# Fitting a minibinder to an IrrE N-terminal-like domain

A tyrosine projects from a strand of the target, an IrrE N-terminal-like domain-containing protein from Actinomycetes, offering a ring to pack against and a hydroxyl for hydrogen bonding. Neighbouring strands, a loop and a helix complete the site for a 74-residue minibinder. All structures and binding effects described here come from computation, not measurement.

Target sequence: MRNLASSNRGHEESAALVGQLPPLPSPWSIRELCDRLAAQRQRELLLHPMTLSALPLGLWYFDGKRDHIIFRAEATGYHRDHIILHEICHMLARHNHILRRGFGQRKGGVEGSLAASLGHAVNNPFTDYQERLAEDFATQVLKQVHQIASASVSDFERRAANIFGGVKF

Starting binder: MEFRYLSDTAIEIVLEIDGRRYRIYLDYKDGKSKGYTDDDSDDEEAKELAEIFLAIFIVQSNLNIDDKEIEKED

The two are predicted to dock like this:
């Protein structure tokens, strides 16, 4: 029962985070979602595709002014969107909010912003729960995106079936 | 975490994580990173950390060029 309660709480939390999103773009675009999020949160959110051999699939960090998501430039389509959504979840859930606020603020400038950004990346390993939450969040969003696309395909298939089914030959 | 600027585009970072001392060298102009610990120059975790730091360094250096000029004290 406790494992079921934990799973239920995790699903409820990921659903609540999905509910914080602006309306999902139609047609679907991860960039349009990010633009809507940045407007809604009144904070810039920048996406950085990068070709680095050791880079994890994606990384979110806050530099004291802007949110940044770095992701593997080779990722495309569904895989790219999943990586970015995973990082968006960490951002929305404030999983890296344990940094001392005065650390980056005191330094100011490039050194201060860099120190805060690097400290965020090093001193905040995500728990298994936090990573699971981010995976569930990304899967949930893309499931909704896929459901919308599938409904459109089913409607097209229905119309095509009517055309062929009406053929008297 | 300690910073030492080696040039306009290169920085050395020394930090300690869980009692292990890491030394990381980054050059955003050349896109080079190197990471090691005092006891293992081939530490794979240190190399991975250096690559993450390089990515952040590139982003922040490109965004904060004007901030370096503003932060100069008169």
């Amino acid at each position: 029962m406790r494992n079921l309660a934990s799973s239920n709480r995790g699903h409820e939390e990921s659903a609540a985070l999905v509910g914080q999103l602006p309306p999902l773009p139609s047609p679907w675009s991860i960039r349009e979602l990010c633009d809507r999020l940045a407007a809604q949160r009144q904070r810039e959110l920048l996406l950085h595709p990068m070709t680095l051999s050791a880079l994890p699939l994606g990384l979110w960090y806050f530099d004291g002014k802007r949110d940044h998501i770095i992701f593997r430039a080779e990722a495309t389509g569904y895989h790219r969107d999943h990586i970015i959504l995973h990082e968006i979840c960490h951002m929305l859930a404030r999983h890296n909010h344990i940094l001392r606020r005065g650390f980056g603020q005191r330094k100011g400038g490039v050194e201060g912003s860099l120190a805060a950004s690097l400290g965020h990346a090093v001193n905040n390993p995500f728990t298994d729960y936090q990573e699971r939450l981010a995976e569930d969040f990304a899967t949930q969003v893309l499931k909704q995106v896929h459901q919308i696309a599938s409904a459109s395909v089913s409607d097209f298939e229905r119309r095509a079936a009517n055309i062929f089914g009406g053929v008297k030959f | 975490m300690e910073f030492r600027y080696l040039s306009d585009t290169a920085i050395e970072i020394v930090l300690e994580i869980d009692g292990r001392r890491y030394r990381i060298y980054l050059d955003y102009k050349d896109g080079k990173s190197k990471g090691y610990t005092d006891d293992d120059s081939d530490d794979e975790e240190a190399k991975e950390l250096a690559e993450i730091f390089l990515a952040i360094f590139i982003v922040q250096s490109n965004l904060n060029i004007d901030d370096k000029e503003i932060e100069k004290e008169d």

The binder's first helix meets that tyrosine, target Tyr61, with Ile56 and Gln60, while binder Phe3 and Ile17 reach the target helix from the first and second strands. Each mutant is made from the best design so far, and substitutions always name binder residues.

## The rim and centre of the site

The first mutant combines Tyr5Phe, Ala50Gly and Glu51Ala, and the way to read it is as a predicted non-event for binding. Ala51 keeps the glutamate's contact with target Ala54 and adds target Leu55. Phe5 settles against target Glu111, which the tyrosine only grazes, and position 50 has no lasting contact either way. The binder shifts and picks up some packing nearby without net benefit, so the starting design stays.

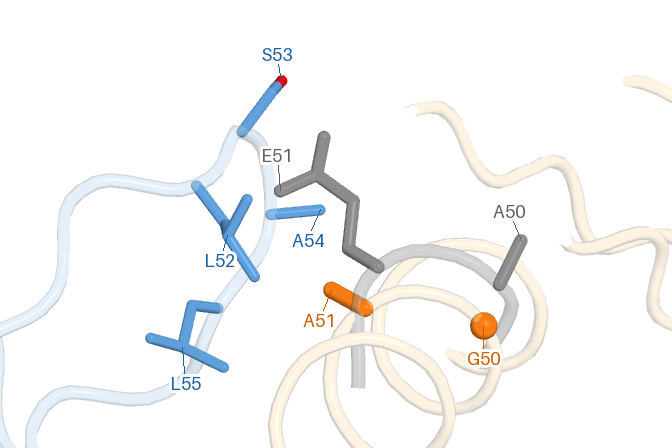
Glu51Ala and Ala50Gly near target Leu52 to Leu55, with old side chains in gray, new ones in orange and target residues in blue. Here and below, any dashes link polar atoms that lie close in one sampled model; the text counts only contacts that most of the models share.

Against the best design so far, the Ile52Met and Ile56Val mutant loses heavily on predicted affinity. In the starting helix, Ile52 rests on target Pro56, and Ile56 lies among target Leu59, Tyr61, Ser117 and Leu118. The mutant cannot be placed reliably on the target. A flexible methionine and a shorter valine may fit this largely hydrophobic surface poorly, but their effects are not separated here.

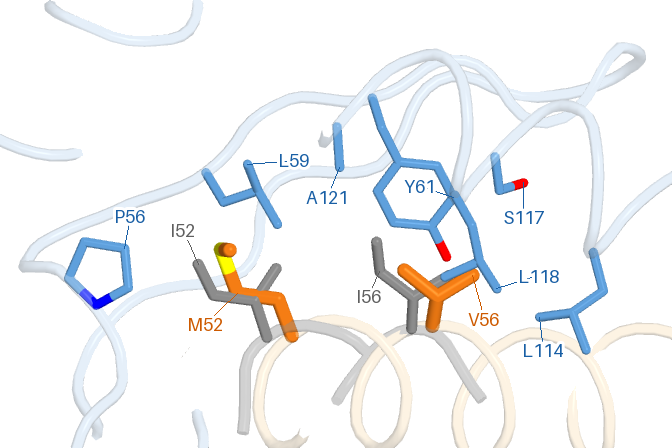
Ile52Met and Ile56Val overlaid on the earlier pose, with target Pro56, Leu59, Tyr61 and Leu118.

Tyr5Glu with Asn64Gln earns the annotation of strongly affinity-reducing, as modelled. Originally, binder Tyr5 brushes target Val110 and Glu111, and binder Asn64 leans on the same valine. No dependable bound structure emerges for the mutant. Repulsion between the new glutamate and target Glu111 would fit the earlier tolerance of uncharged phenylalanine, although Gln64 could also contribute.

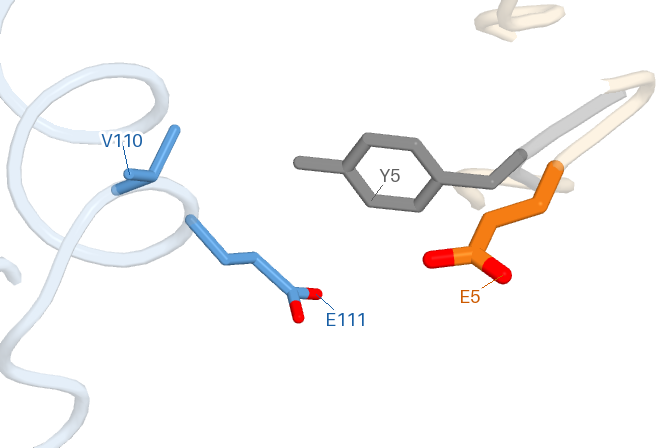
Tyr5Glu superimposed on the earlier pose, beside target Val110 and Glu111.

The short version for Ile56Val with Phe57Leu is likely no change in computed binding. Val56 gives up target Leu59 but retains Tyr61, Ser117 and Leu118, while Leu57 meets target Leu114 as the phenylalanine does. Smaller hydrophobic groups seem adequate here, though neither is carried forward. Because valine is tolerated in this pair, Met52 becomes the likelier cause of the second mutant's loss.

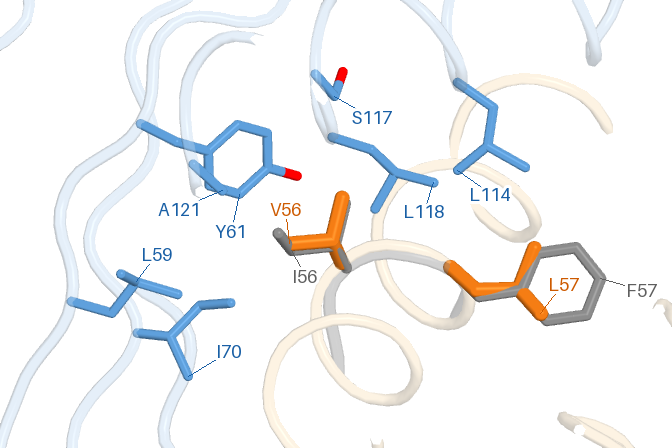
Ile56Val and Phe57Leu with target Leu59, Tyr61, Leu114 and Leu118.

Taken together, Phe53Ile, Ala55Val and Glu71Leu amount to a non-event for predicted binding. Ile53 stays on target Leu118 and trades target Val122 for Leu114. Val55 adds target Met50 to the alanine's contact with Ile70, while position 71, in the binder's second helix, makes no steady contact. Binder Phe3 gains target Glu111, and binder Ile56 loses target Leu59. These exchanges may simply cancel, and the starting design is retained.

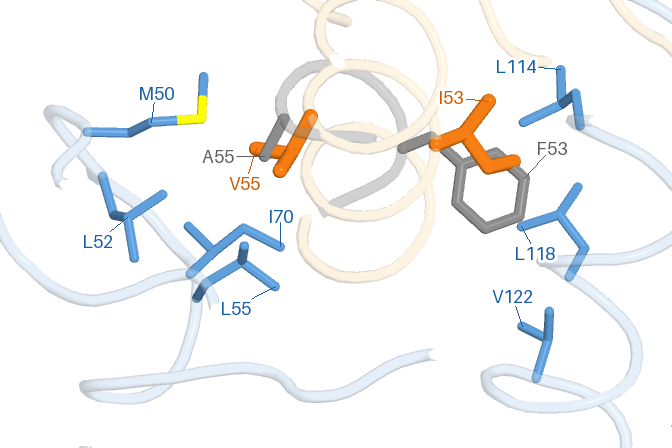
Ala55Val and Phe53Ile with target Met50, Ile70, Leu114, Leu118 and Val122.

## The face of the target's strands

The Ile17Val and Ala55Leu mutant falls far behind the best design so far on predicted affinity. Before the substitutions, Ile17 touches target Val122 and Ala55 sits against target Ile70; afterwards, the binder's placement is uncertain. Position 55 may have room for valine but not for the longer leucine, though shortening residue 17 could matter too.

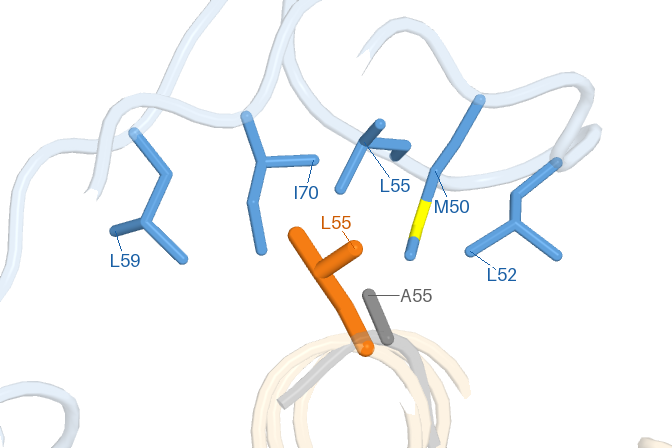
Ala55Leu overlaid on the earlier pose, among target Met50, Leu52, Leu55, Leu59 and Ile70.

The predicted annotation for Ile52Met with Val59Gln is sharply affinity-reducing. Val59 ordinarily nestles against target His48, His68 and Ile70, and Ile52 against target Pro56, but the mutant yields no trustworthy complex. Burying a glutamine amide is costly unless it finds hydrogen-bond partners. However, Met52 is already suspect, so the loss cannot be assigned to position 59.

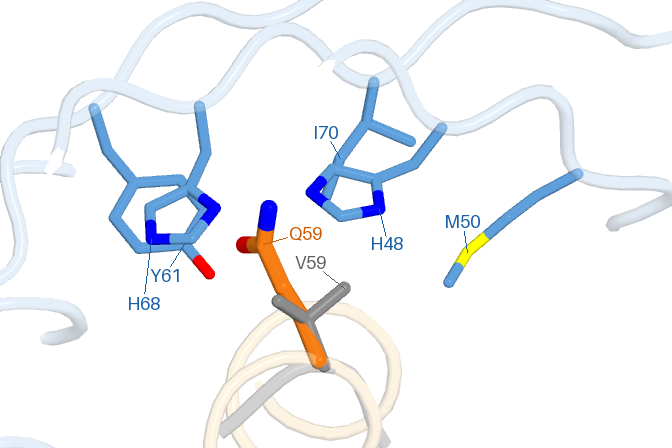
Val59Gln superimposed on the earlier pose, with target His48, His68 and Ile70.

For Gln60Asn, Leu63Trp and Asn64Trp, the short version is that much worse binding is expected. In the starting design, Gln60 hydrogen-bonds to target Tyr61 and Asp63, Leu63 skims target Leu46, Arg66 and His68, and Asn64 contacts target Val110. The mutant has no well-defined placement. Plausibly, the shorter amide cannot reach its partners, or the bulky tryptophans crowd this end of the helix.

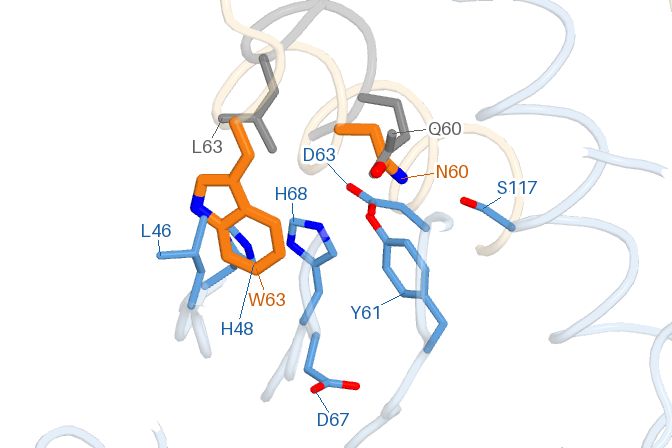
Gln60Asn and Leu63Trp laid over the earlier pose, near target Leu46, Tyr61, Asp63 and His68.

Phe53Ser with Val59Met reads as a large loss for modelled binding. Phe53 normally covers target Leu118 and Val122, while Val59 faces the target's strands; the new contacts cannot be established with confidence. Serine removes hydrophobic bulk that the tolerated isoleucine largely preserves, and methionine may be too long for the valine's niche. Either could account for the result, and the starting design still stands.

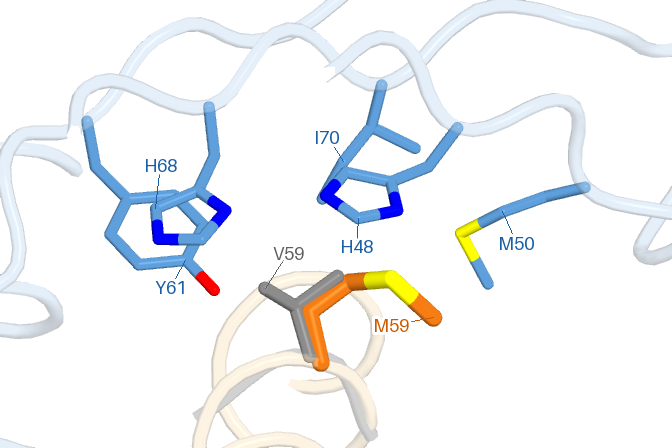
Val59Met with target His48, Met50, Tyr61, His68 and Ile70.

## The target loop and the polar contacts

Against the best design so far, the Tyr5Phe, Lys47Arg and Glu51Asp mutant wins on predicted affinity. Where Glu51 merely rests on target Ala54, Asp51 fits against target Leu52, Ala54 and Leu55 and hydrogen-bonds to the backbone of target Ser53 and Ala54. Binder Leu54 also gains target Leu52. Arg47 comes just within reach of target Ala54, and Phe5 only grazes target Glu111.

Aspartate is one methylene shorter than glutamate, which may place its carboxylate well for the loop's backbone amides. This is the likeliest explanation, although the mutant does not isolate it. All three substitutions are carried forward.

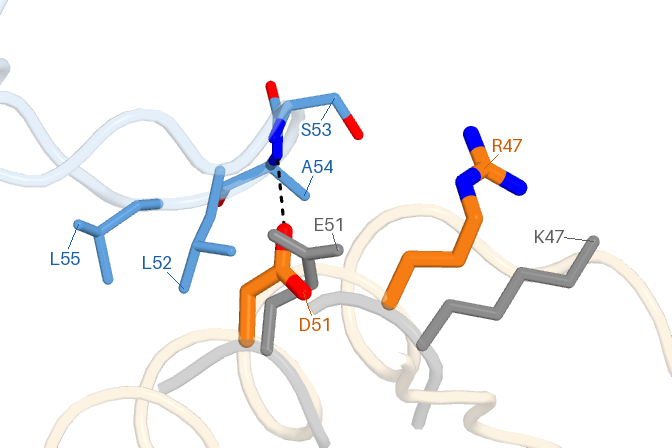
Glu51Asp and Lys47Arg beside target Leu52, Ser53, Ala54 and Leu55.

Ile52Leu with Gln60Asn is annotated as strongly affinity-reducing in the prediction. Binder residue 52 moves from target Pro56 to Leu59. In the best design so far, Gln60 hydrogen-bonds to target Tyr61, Asp63, His68 and Ser113, whereas Asn60 bonds only to the Ser113 backbone and touches target Leu114. Binder Asp51 also loses its hydrogen bonds to the loop. Even conservative substitutions can apparently disturb contacts beyond their own, and this pair is dropped.

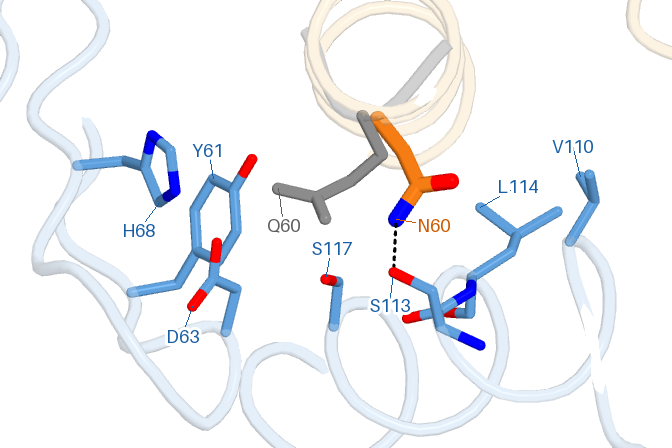
Gln60Asn with target Tyr61, Asp63, His68, Ser113 and Leu114.

In short, Glu48Lys with Lys72Arg is expected to bind better. Glu48 lies against target Pro56, whereas Lys48 makes only glancing contact with target Ala54. Position 72, in the second helix, has no steady partner before or after. The contacts do not explain the gain, but both substitutions pass into the best design so far.

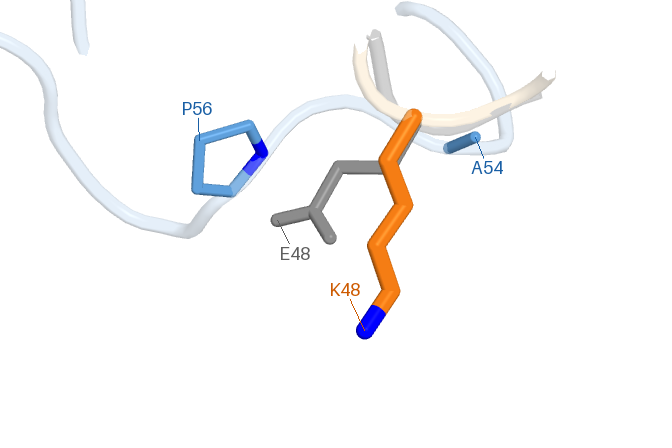
Glu48Lys near target Ala54 and Pro56.

Lys48Gln with Ser61Tyr can be seen as a gain for predicted binding. Gln48 restores contact with target Pro56, this time with an uncharged side chain, while binder position 61 has no persistent contact as either serine or tyrosine. Elsewhere, binder Met1 and Phe3 leave target Leu118, the former for target Ala115 and Ala116 and the latter for Gly112, and binder Leu15 loses target Val122. The benefit could be local or could come from this rearrangement. Both substitutions are kept.

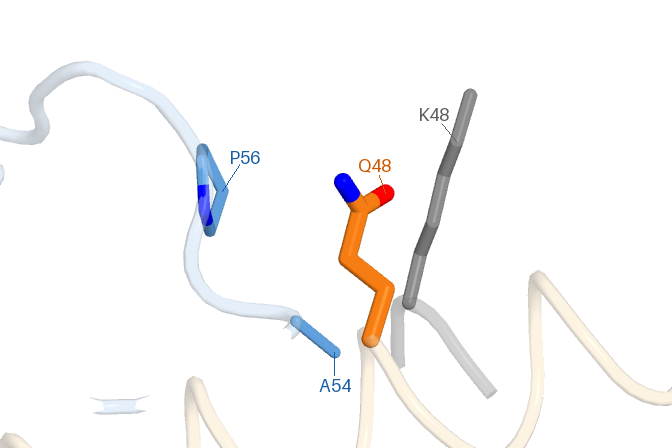
Lys48Gln near target Ala54 and Pro56.

## The hydrophobic centre and its flanks

Compared with the best design so far, the Ile52Phe and Ala55Met mutant loses by a wide margin on computed affinity. By now Ile52 contacts target Pro56 and Leu59, and Ala55 contacts target Met50 and Ile70. With both enlarged, no convincing bound arrangement is found. Overcrowding is a reasonable inference, although the earlier leucine mutant suggests that shape matters at position 52 as well as size.

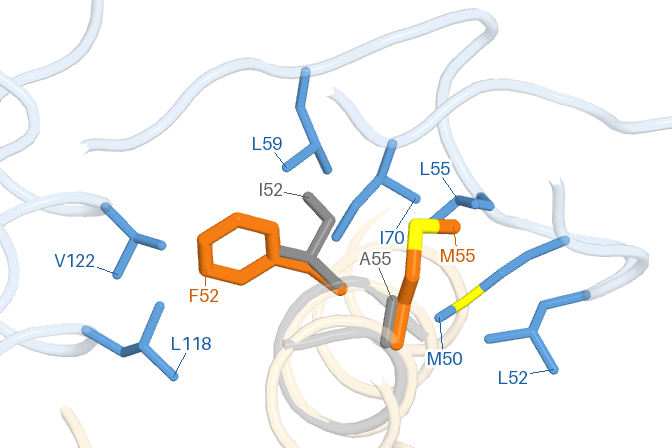
Ile52Phe and Ala55Met overlaid on the earlier pose, with target Met50, Leu55, Leu59 and Ile70.

The annotation for Ile17Thr with Leu54Gly is a large predicted reduction in affinity. Binder Ile17 covers target Val122 and binder Leu54 covers target Leu52, but neither replacement holds a contact. The binder shifts, and its Met1, Phe3 and Ile11 lose contacts on the target helix, although Gln60 gains others. Lost hydrophobic burial is a likely cause, and glycine may also destabilize the binder's helix. Neither substitution is kept.

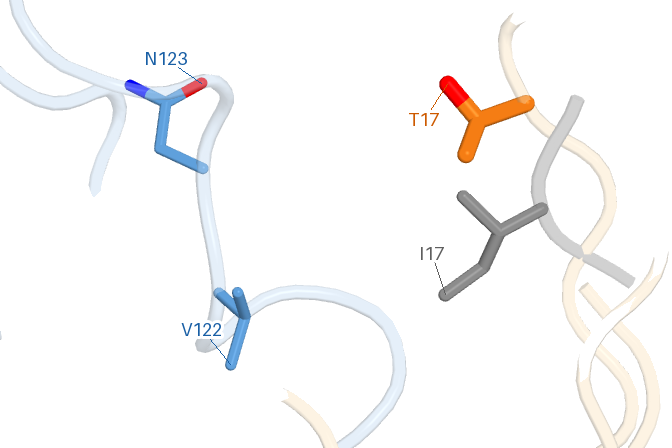
Ile17Thr beside target Val122 and Asn123.

The short version for Ile17Tyr with Asp51Ala is likely worse binding, as modelled. Tyr17 keeps target Val122 and adds a hydrogen bond to the backbone of target Asn123. Ala51 still touches target Ala54 and Leu55 but loses target Leu52 and the backbone hydrogen bonds. The binder again shifts, with Phe3 and Ile11 giving up contacts on the target helix. The result supports a role for the aspartate, though the tyrosine may share responsibility, and the pair is set aside.

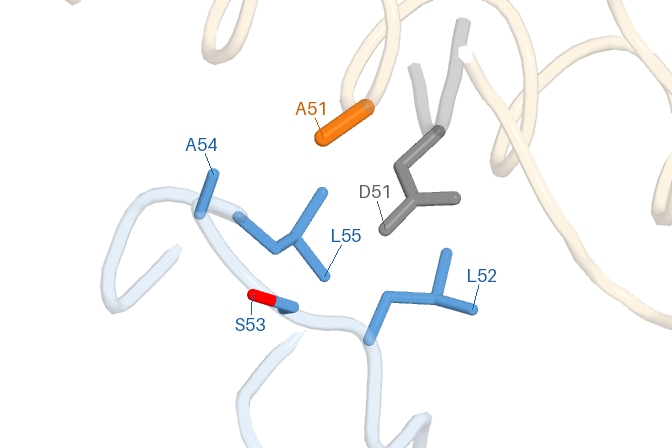
Asp51Ala with target Leu52, Ser53, Ala54 and Leu55.

## The whole interface

The best design overall is the one reached with Lys48Gln and Ser61Tyr. Relative to the start, it carries Tyr5Phe, Lys47Arg, Glu48Gln, Glu51Asp, Ser61Tyr and Lys72Arg. It is predicted to bind far better, and its interface is modelled with confidence.

Final binder: MEFRFLSDTAIEIVLEIDGRRYRIYLDYKDGKSKGYTDDDSDDEEARQLADIFLAIFIVQYNLNIDDKEIERED

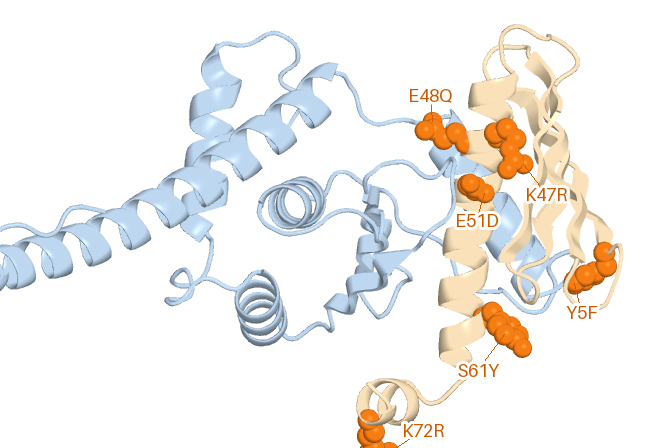
The final complex, with the target in pale blue, the binder in pale orange and side chains that differ from the start as orange spheres.

The predictions favor a closely fitted hydrophobic helix face with a polar anchor toward each end. Binder Ile52 meets target Pro56 and Leu59, a small residue at 55 meets target Met50 and Ile70, and Val59 meets target His48, His68 and Ile70. Binder positions 53, 56 and 57 gather around target Leu118 and accept somewhat smaller hydrophobic side chains in the combinations tried. On the flanks, binder Ile17 and Leu54 cover target Val122 and Leu52. The favored anchors are Asp51, for the target loop's backbone, and Gln60, long enough to reach target Tyr61.

Because the substitutions come in groups, the warnings about single positions remain inferences. The predictions disfavor replacing Ile52, going beyond valine in size at 55, lengthening Val59, shortening Gln60, removing the carboxylate at 51 or adding one at 5. They favor keeping substantial nonpolar side chains at 17, 53 and 54, and avoiding extra bulk where the binder's helix already lies close to the target's strands.